Mutating a minibinder against transcription elongation factor GreA

The target is transcription elongation factor GreA from Eubacteriales.

Target sequence: MSQSKISASTKKKLEEELEYLISVGREEIAQKIKEARSFGDLSENSEYDEAKNEQAKLEAKISKLEDMINNSIVIADDELSSEEVGLGCIVKLKDLNKNVELQYSIVSSFEANPSEGKISDQSPLGKLMLGKKVGAVVELAAVNRKFEILEISLQ

Starting binder sequence: SEEEDLEAIEEILAIADTSIERLKRRFRRLRRQQPVSRAQRRRIRRLKEDFVLGVMAGPPMDDEELRRRTQRFMRLVIRVIEHGADAAEAEAQ

Predicted structure:
Amino acid sequence: MSQSKISASTKKKLEEELEYLISVGREEIAQKIKEARSFGDLSENSEYDEAKNEQAKLEAKISKLEDMINNSIVIADDELSSEEVGLGCIVKLKDLNKNVELQYSIVSSFEANPSEGKISDQSPLGKLMLGKKVGAVVELAAVNRKFEILEISLQ
Amino acid sequence: SEEEDLEAIEEILAIADTSIERLKRRFRRLRRQQPVSRAQRRRIRRLKEDFVLGVMAGPPMDDEELRRRTQRFMRLVIRVIEHGADAAEAEAQ
């Protein structure tokens, strides 16, 4: 799989989450396991089994974050450009069918939240806009919508 | 607004997808047979807005999945036209 590009600010947020999971998250799970073991019944200790399951989920999340941080290409501030749509951009659009303006931040799938105006660079509209410049028109043919890129800025 | 509601209906008819042509013909026929109420038009617009947002900002989907979602969307629109009171009652429930 090709490496993902992320902004410096996104990498910092991922690193902060990773630190939290390692410091606080691991400690909480270790305490849960310690307490579950104190009952001593190995064959039917549902609290121990649940704590071990939570530990596995935590470690998988930690590993995933480590992979994302270590295998992503960080876009430096001087490489971030408002000349074309890319990760970390805020894009102002005109919906040419409805003649209204919209605004979206282009983010990684990890950060995507369409209700907050953050769309993934992997979403259908995000993919169409990547690499485009102000004045470009993109068409989402499946819903018969055209958008004109009005402005590209950095977050 | 009532203009936005009517515009949504025209946008639905303009969707270029051959797999829904029968559904579009049925939609046109139903509109000729009976007036579409204000409540029905508003619900159709909201269904359209939800459909467009899901296609725009949702996860990637291949042509087959997009076709299925478009067909399902059209079936929901037709149900609103056919069962006007049901559409209003379903929202209240």

Every structure and outcome here is computed, and none has been confirmed by experiment.

What does Glu7→Ile do in the binder's first helix?

Prediction: Binding is expected to stay about the same. Neither the starting design nor this candidate settles into a reliable position on the target, so there are no contacts to compare. The starting design remains the template, on which new mutations are made.

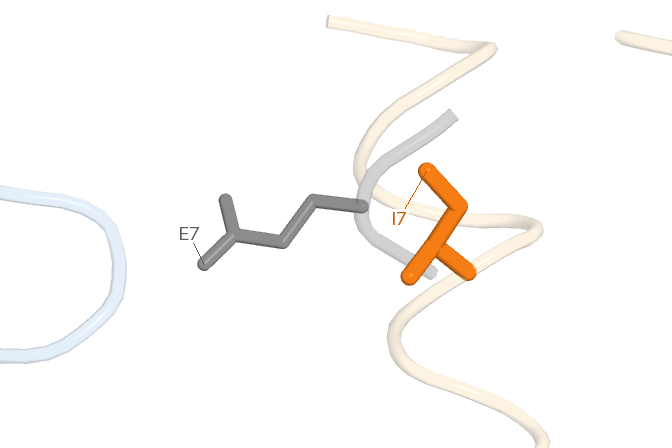
Glu7→Ile, with the old binder laid onto the new pose, the old side chain gray and the new one orange; target residues, blue in close-ups, are too distant to be drawn. These views use one predicted model apiece and draw its polar contacts as dashes; the text follows the consensus of the predictions, so the two can differ.

What about Leu13→Pro, in the binder loop after that helix?

Prediction: This candidate is expected to be a stronger binder, and it becomes the template. The binder now takes a defined position, with Pro13 brushing target Ala141, Ala142 and Asn144. Such light contact hardly explains the gain, though proline's ring may hold the loop in a suitable shape.

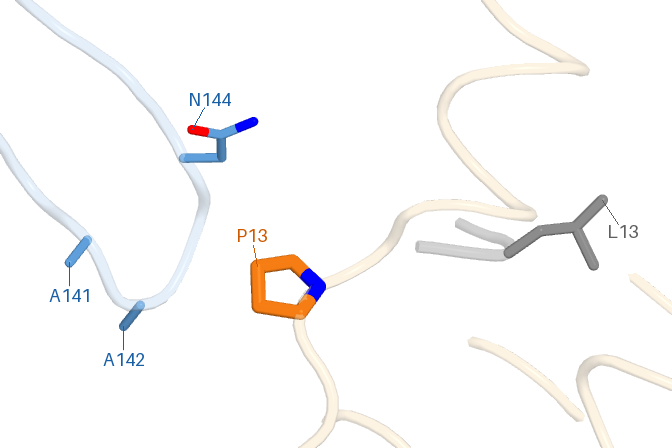
Leu13→Pro beside target Ala141, Ala142 and Asn144, with the old binder laid onto the new pose.

How does the binder fare with Ile15→Gly in that loop, plus Lys48→Leu and Met56→Ala in its third helix?

Prediction: It is predicted to bind more tightly, and all three mutations carry forward. Position 15 has no lasting target contact either way. Lys48 sat near the similarly positive target Arg145, and neutral leucine plausibly relieves that repulsion. Ala56 gives up methionine's contacts with target Tyr104, Leu140 and Phe147, but still rests against target Leu125 and keeps their backbone hydrogen bond. Elsewhere, binder Phe51 gains contact with target Val143, binder Arg45 nears target Lys98, and binder Pro60 leaves target Gln122. No one mutation can be credited.

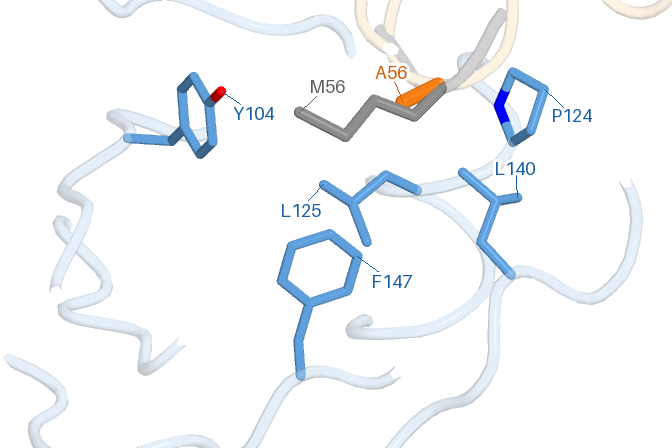
Met56→Ala among target Tyr104, Pro124, Leu125, Leu140 and Phe147.

What follows from combining Glu11→Gln, Pro13→Glu and Ala56→Met in the binder?

Prediction: The combination is expected to hurt, so the template stays. Position 11 still grazes target Asn144. Pro13 lay against target Ala142, whereas glutamate only skims target Ala141. Met56 recovers its hydrophobic contacts, but binder Glu49 loses its salt bridges to target Lys98 and Arg145. Those losses may outweigh the added packing, though the mutations cannot be judged separately.

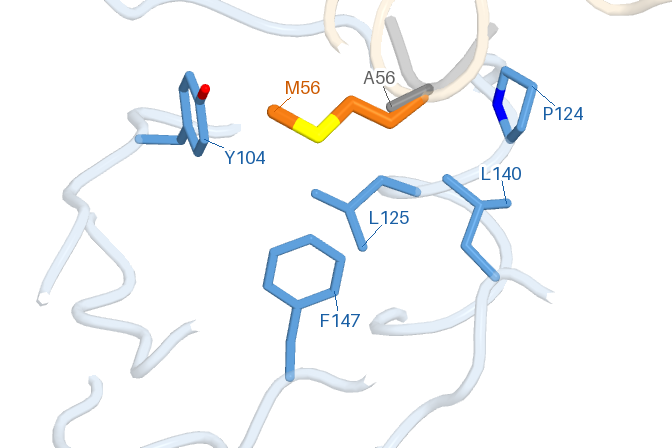
Ala56→Met among target Tyr104, Pro124, Leu125, Leu140 and Phe147.

How do Leu48→Met and Ala56→Leu affect the binder's third helix?

Prediction: This candidate is expected to be a much weaker binder and is set aside. The template lightly met target Arg145 at position 48 and hydrogen-bonded to target Leu125 at position 56, but the candidate has no dependable placement. Branched leucine may crowd the close backbone approach to Leu125, although Met48 could also be responsible.

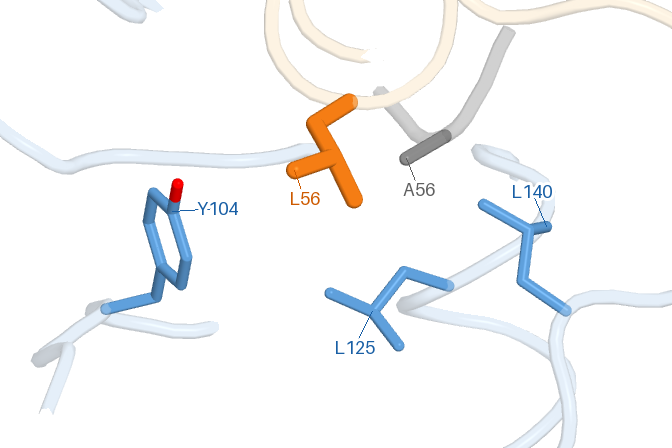
Ala56→Leu near target Tyr104, Leu125 and Leu140.

What happens with Ala8→Leu in the binder's first helix and Ala57→Val in its third?

Prediction: The pair is expected to help, and both mutations enter the template. Ala8 made no consistent contact, while the longer leucine reaches target Asn97 and Lys98. Val57 keeps alanine's partners, target Pro114 and Ile119, and may fill that nonpolar patch better, even as binder Leu53 loses its packing against Pro114. Either mutation or both could account for the gain.

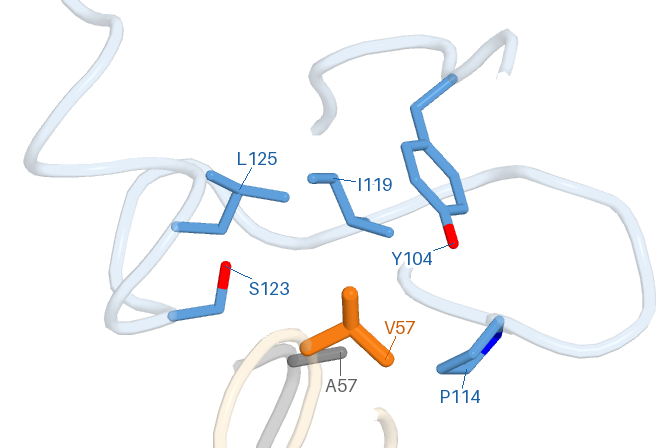
Ala57→Val among target Tyr104, Pro114, Ile119, Ser123 and Leu125.

Does Arg45→Lys in the binder's third helix make a difference?

Prediction: Essentially no change in binding is expected, and the template keeps arginine. Arg45 sits near the positive target Lys98, and lysine makes only glancing contact there. The swap preserves the charge, so any repulsion probably persists.

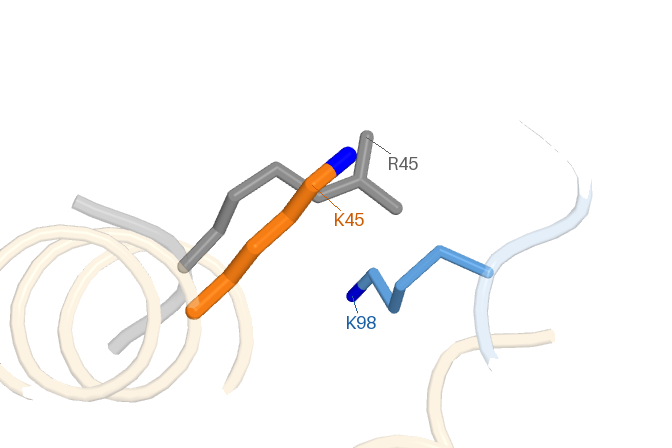
Arg45→Lys beside target Lys98.

What is the effect of Glu11→Gly in the binder's first helix?

Prediction: The candidate is predicted to bind more tightly and takes over as the template. Glu11 had a backbone hydrogen bond to target Asn144, which glycine merely brushes. However, binder Leu8 now makes such a bond to Asn144, binder Ile12 meets target Val143, and binder Pro13 meets target Ala141. Glycine's small size and flexibility seem to let its neighbors settle against this target loop.

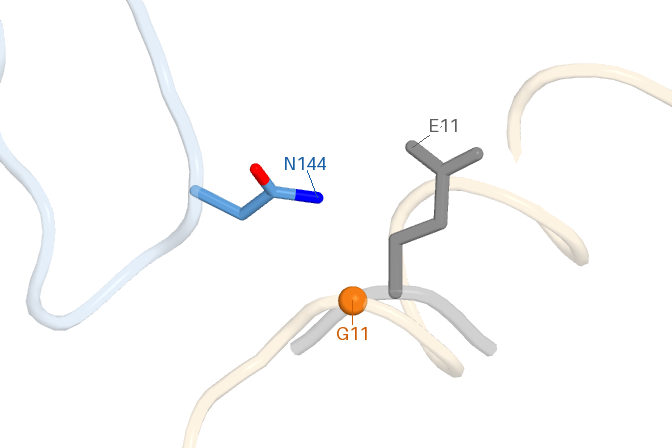
Glu11→Gly beside target Asn144.

How does Pro60→Tyr play out in the loop after the binder's third helix?

Prediction: Weaker binding is expected, so proline stays. In the current template Pro60 again rests against target Gln122, while tyrosine finds no regular partner despite its size. The compact proline ring probably supplies both a close fit and a useful bend in the backbone.

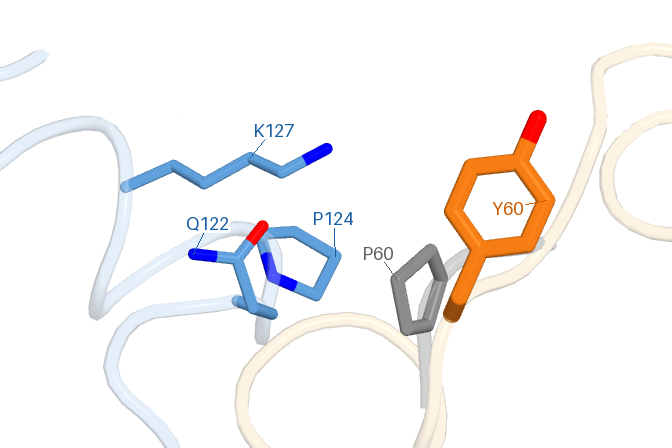
Pro60→Tyr near target Gln122, Pro124 and Lys127.

And Ile12→Met, in the loop after the binder's first helix?

Prediction: This mutation is expected to hurt and is not kept. Methionine contacts target Val143 just as isoleucine did, but binder Pro13 slips off target Ala141. The longer, more flexible side chain may position the loop less well, which suggests that shape matters alongside hydrophobicity.

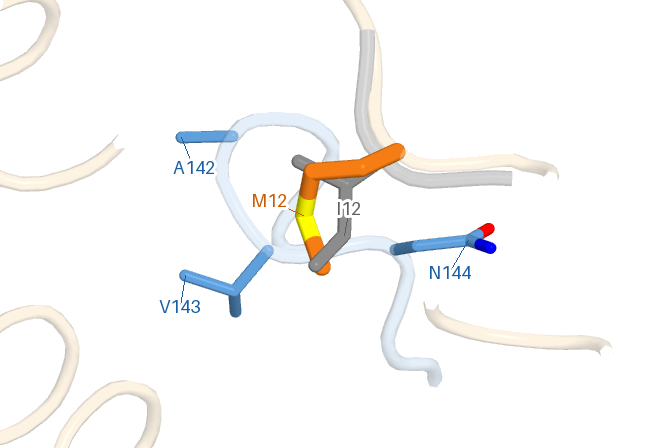
Ile12→Met near target Ala142, Val143 and Asn144.

What comes of making Glu7→Gln, Leu48→Gly and Pro60→Glu together in the binder?

Prediction: The result is predicted to bind more weakly, leaving the template unchanged. Positions 7 and 48 lose their faint contacts with target Asn144 and Arg145, respectively. Glu60 trades proline's contact with target Gln122 for a salt bridge to target Lys127, while binder Glu49 loses its bridge to Arg145. Glycine may also loosen the third helix, but the cause cannot be isolated.

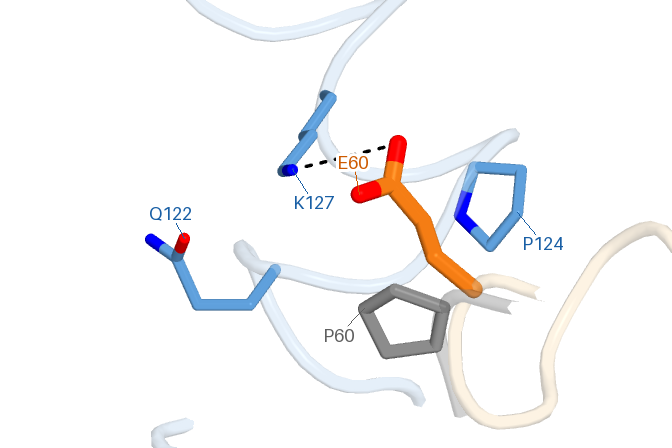
Pro60→Glu near target Gln122, Pro124 and Lys127.

How does the binder respond to Val52→Asp in its third helix?

Prediction: It is expected to be a far weaker binder, so valine stays. Val52 nestled against target Val143 and Arg145. Aspartate instead forms salt bridges with target Lys98 and Arg145, and binder Leu8 gains contact with Arg145. Yet binder Asp5 loses its bridge to Lys98, and binder Ile12 leaves Val143. The new charge pairs apparently cannot repay the lost hydrophobic fit and the cost of stripping water from a carboxylate.

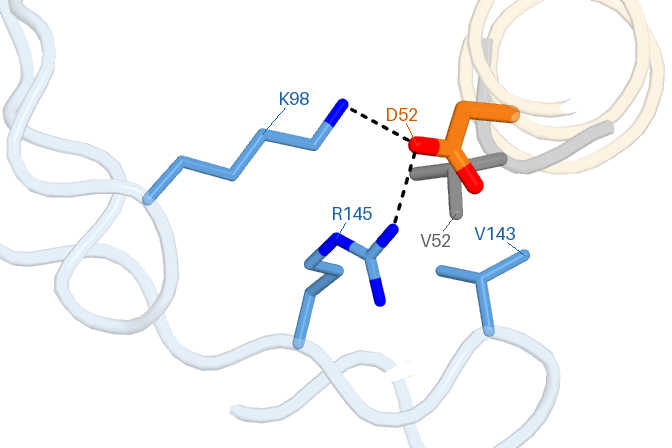
Val52→Asp among target Lys98, Val143 and Arg145.

What does Gly58→Asn do just beyond the binder's third helix?

Prediction: The mutation is expected to hurt badly and is dropped. Gly58 only skimmed target Ser123 and Pro124, yet with asparagine the binder can no longer be placed reliably. This turn may need glycine's backbone freedom, or there may be no room for a side chain.

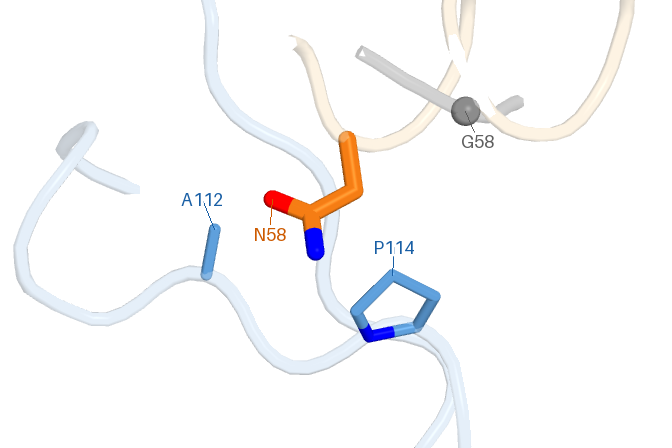
Gly58→Asn with target Ala112 and Pro114.

What about Leu66→Met in the binder's fourth helix?

Prediction: Binding is predicted to be about equal, and the template retains leucine. Both side chains lie against target Ala142, so this spot seems to accept either of these similarly sized hydrophobic residues.

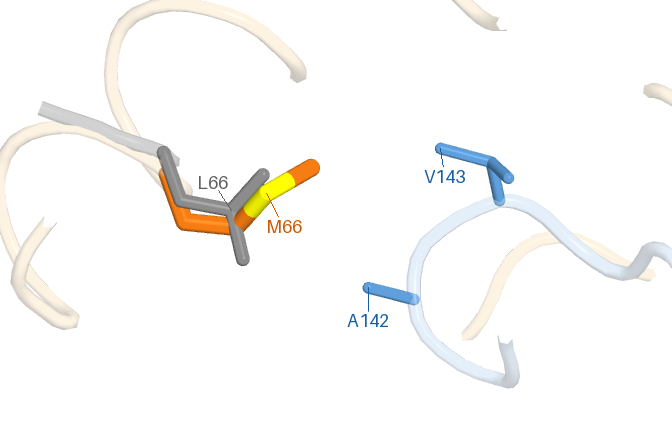
Leu66→Met near target Ala142 and Val143.

How does Ile12→Thr affect the loop after the binder's first helix?

Prediction: This candidate is expected to be a weaker binder and is not carried forward. Threonine is branched like isoleucine but shorter and polar, and it fails to hold the contact with target Val143. As with methionine, binder Pro13 also loses target Ala141. Isoleucine's combination of branching and nonpolar reach appears to anchor the loop.

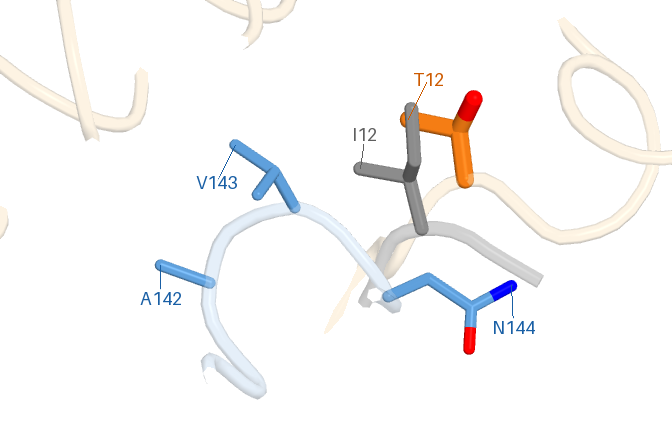
Ile12→Thr near target Ala142, Val143 and Asn144.

What happens with Leu8→Tyr in the binder's first helix?

Prediction: The candidate is predicted to bind much more weakly, so leucine stays. Leu8 lay against target Asn97 and Lys98, with a backbone hydrogen bond to target Asn144. Tyrosine shifts to target Asn144 and Arg145 and hydrogen-bonds to the backbone of target Val143. Meanwhile binder Asp5, Ile12 and Pro13 lose target Lys98, Val143 and Ala141, respectively. The bulky ring probably finds its own contacts by displacing its neighbors.

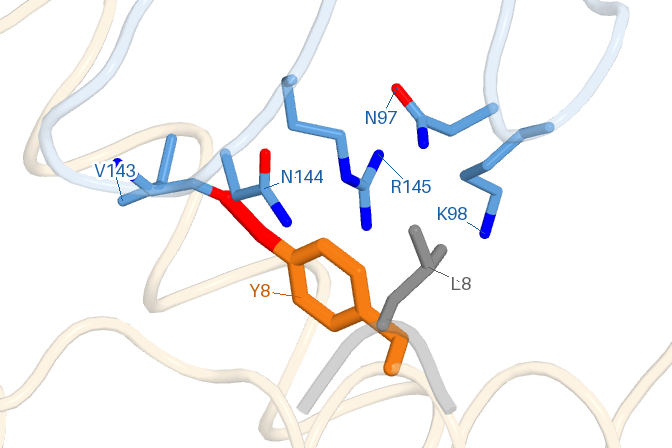
Leu8→Tyr among target Asn97, Lys98, Val143, Asn144 and Arg145.

What is the outcome of Glu4→Asp near the binder's N-terminus, together with Leu53→His in its third helix?

Prediction: Tighter binding is expected, and this candidate becomes the template. Asp4 gives up glutamate's light contact with target Asn97. His53 grazes target Tyr104, as leucine did, and also target Pro114. The clearer changes lie elsewhere: binder Glu2 gains packing and a salt bridge with target Lys98, and binder Glu3 forms a backbone hydrogen bond with Asn97. A better seated N-terminus may explain the gain, but neither mutation is tested alone.

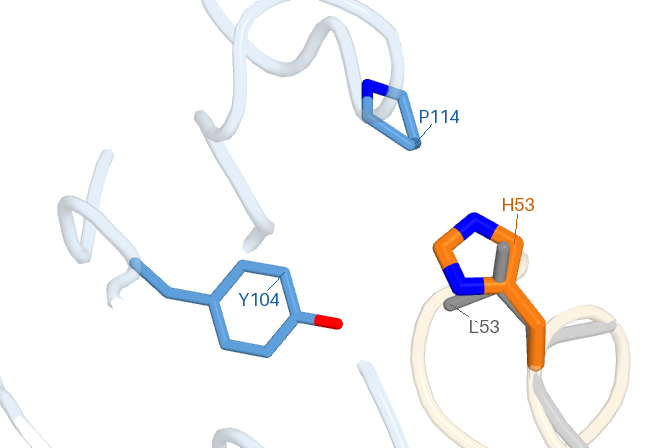
Leu53→His near target Tyr104 and Pro114.

How does the binder fare with Leu8→Ser in its first helix?

Prediction: It is predicted to bind more weakly, and the template stands. Serine keeps the backbone hydrogen bond to target Asn144 but loses leucine's contact with target Asn97. Binder Glu2 and Glu3 also lose their holds on target Lys98 and Asn97. Taken with the tyrosine result, this suggests that position 8 needs a medium-sized nonpolar side chain to support the surrounding contacts.

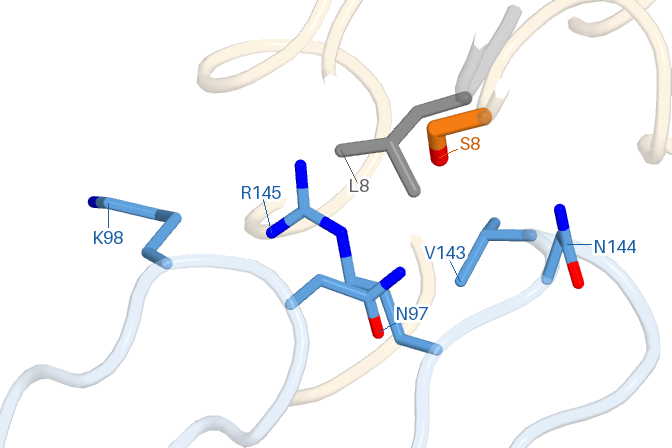
Leu8→Ser among target Asn97, Lys98, Val143, Asn144 and Arg145.

The best design overall carries Glu4→Asp, Ala8→Leu, Glu11→Gly, Leu13→Pro, Ile15→Gly, Lys48→Leu, Leu53→His, Met56→Ala and Ala57→Val. It has a confidently modelled interface and is expected to be a far stronger binder than the starting design.

Its sequence: SEEDDLELIEGIPAGADTSIERLKRRFRRLRRQQPVSRAQRRRIRRLLEDFVHGVAVGPPMDDEELRRRTQRFMRLVIRVIEHGADAAEAEAQ

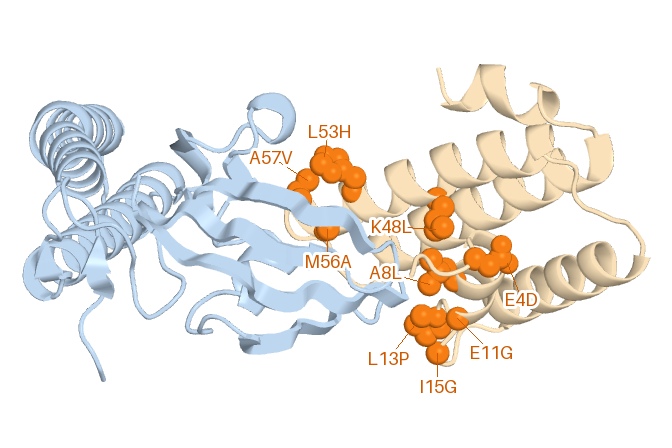
The whole final complex, with the target pale blue, the binder pale orange and side chains that differ from the start as orange spheres.

For this target, the predictions favor a snug nonpolar cover over its Ala141, Ala142 and Val143. Binder Ile12, Phe51, Val52 and Val55 surround Val143, Pro13 meets both alanines, and leucine or methionine at 66 meets Ala142. Glycine at binder position 11 appears to let this region settle.

A neighboring patch seems to suit compact residues. Binder Ala56 shares a backbone hydrogen bond with target Leu125, and binder Val57 meets target Tyr104, Pro114 and Ile119, though neither choice is tested alone. Just beyond them, the predictions favor glycine at binder position 58 and proline at 60, against target Gln122.

The target's positive Lys98 and Arg145 pair with acidic binder residues: Glu2 and Asp5 with Lys98, and Glu49 with both. Binder Leu8 and Glu3 hold target Asn97, and a neutral residue at binder position 48 avoids repulsion from Arg145.

The predictions argue against aspartate at binder position 52, tyrosine or serine at 8, methionine or threonine at 12, asparagine at 58 and tyrosine at 60. A new salt bridge or hydrogen bond is not expected to help here when it comes at the cost of the surrounding fit.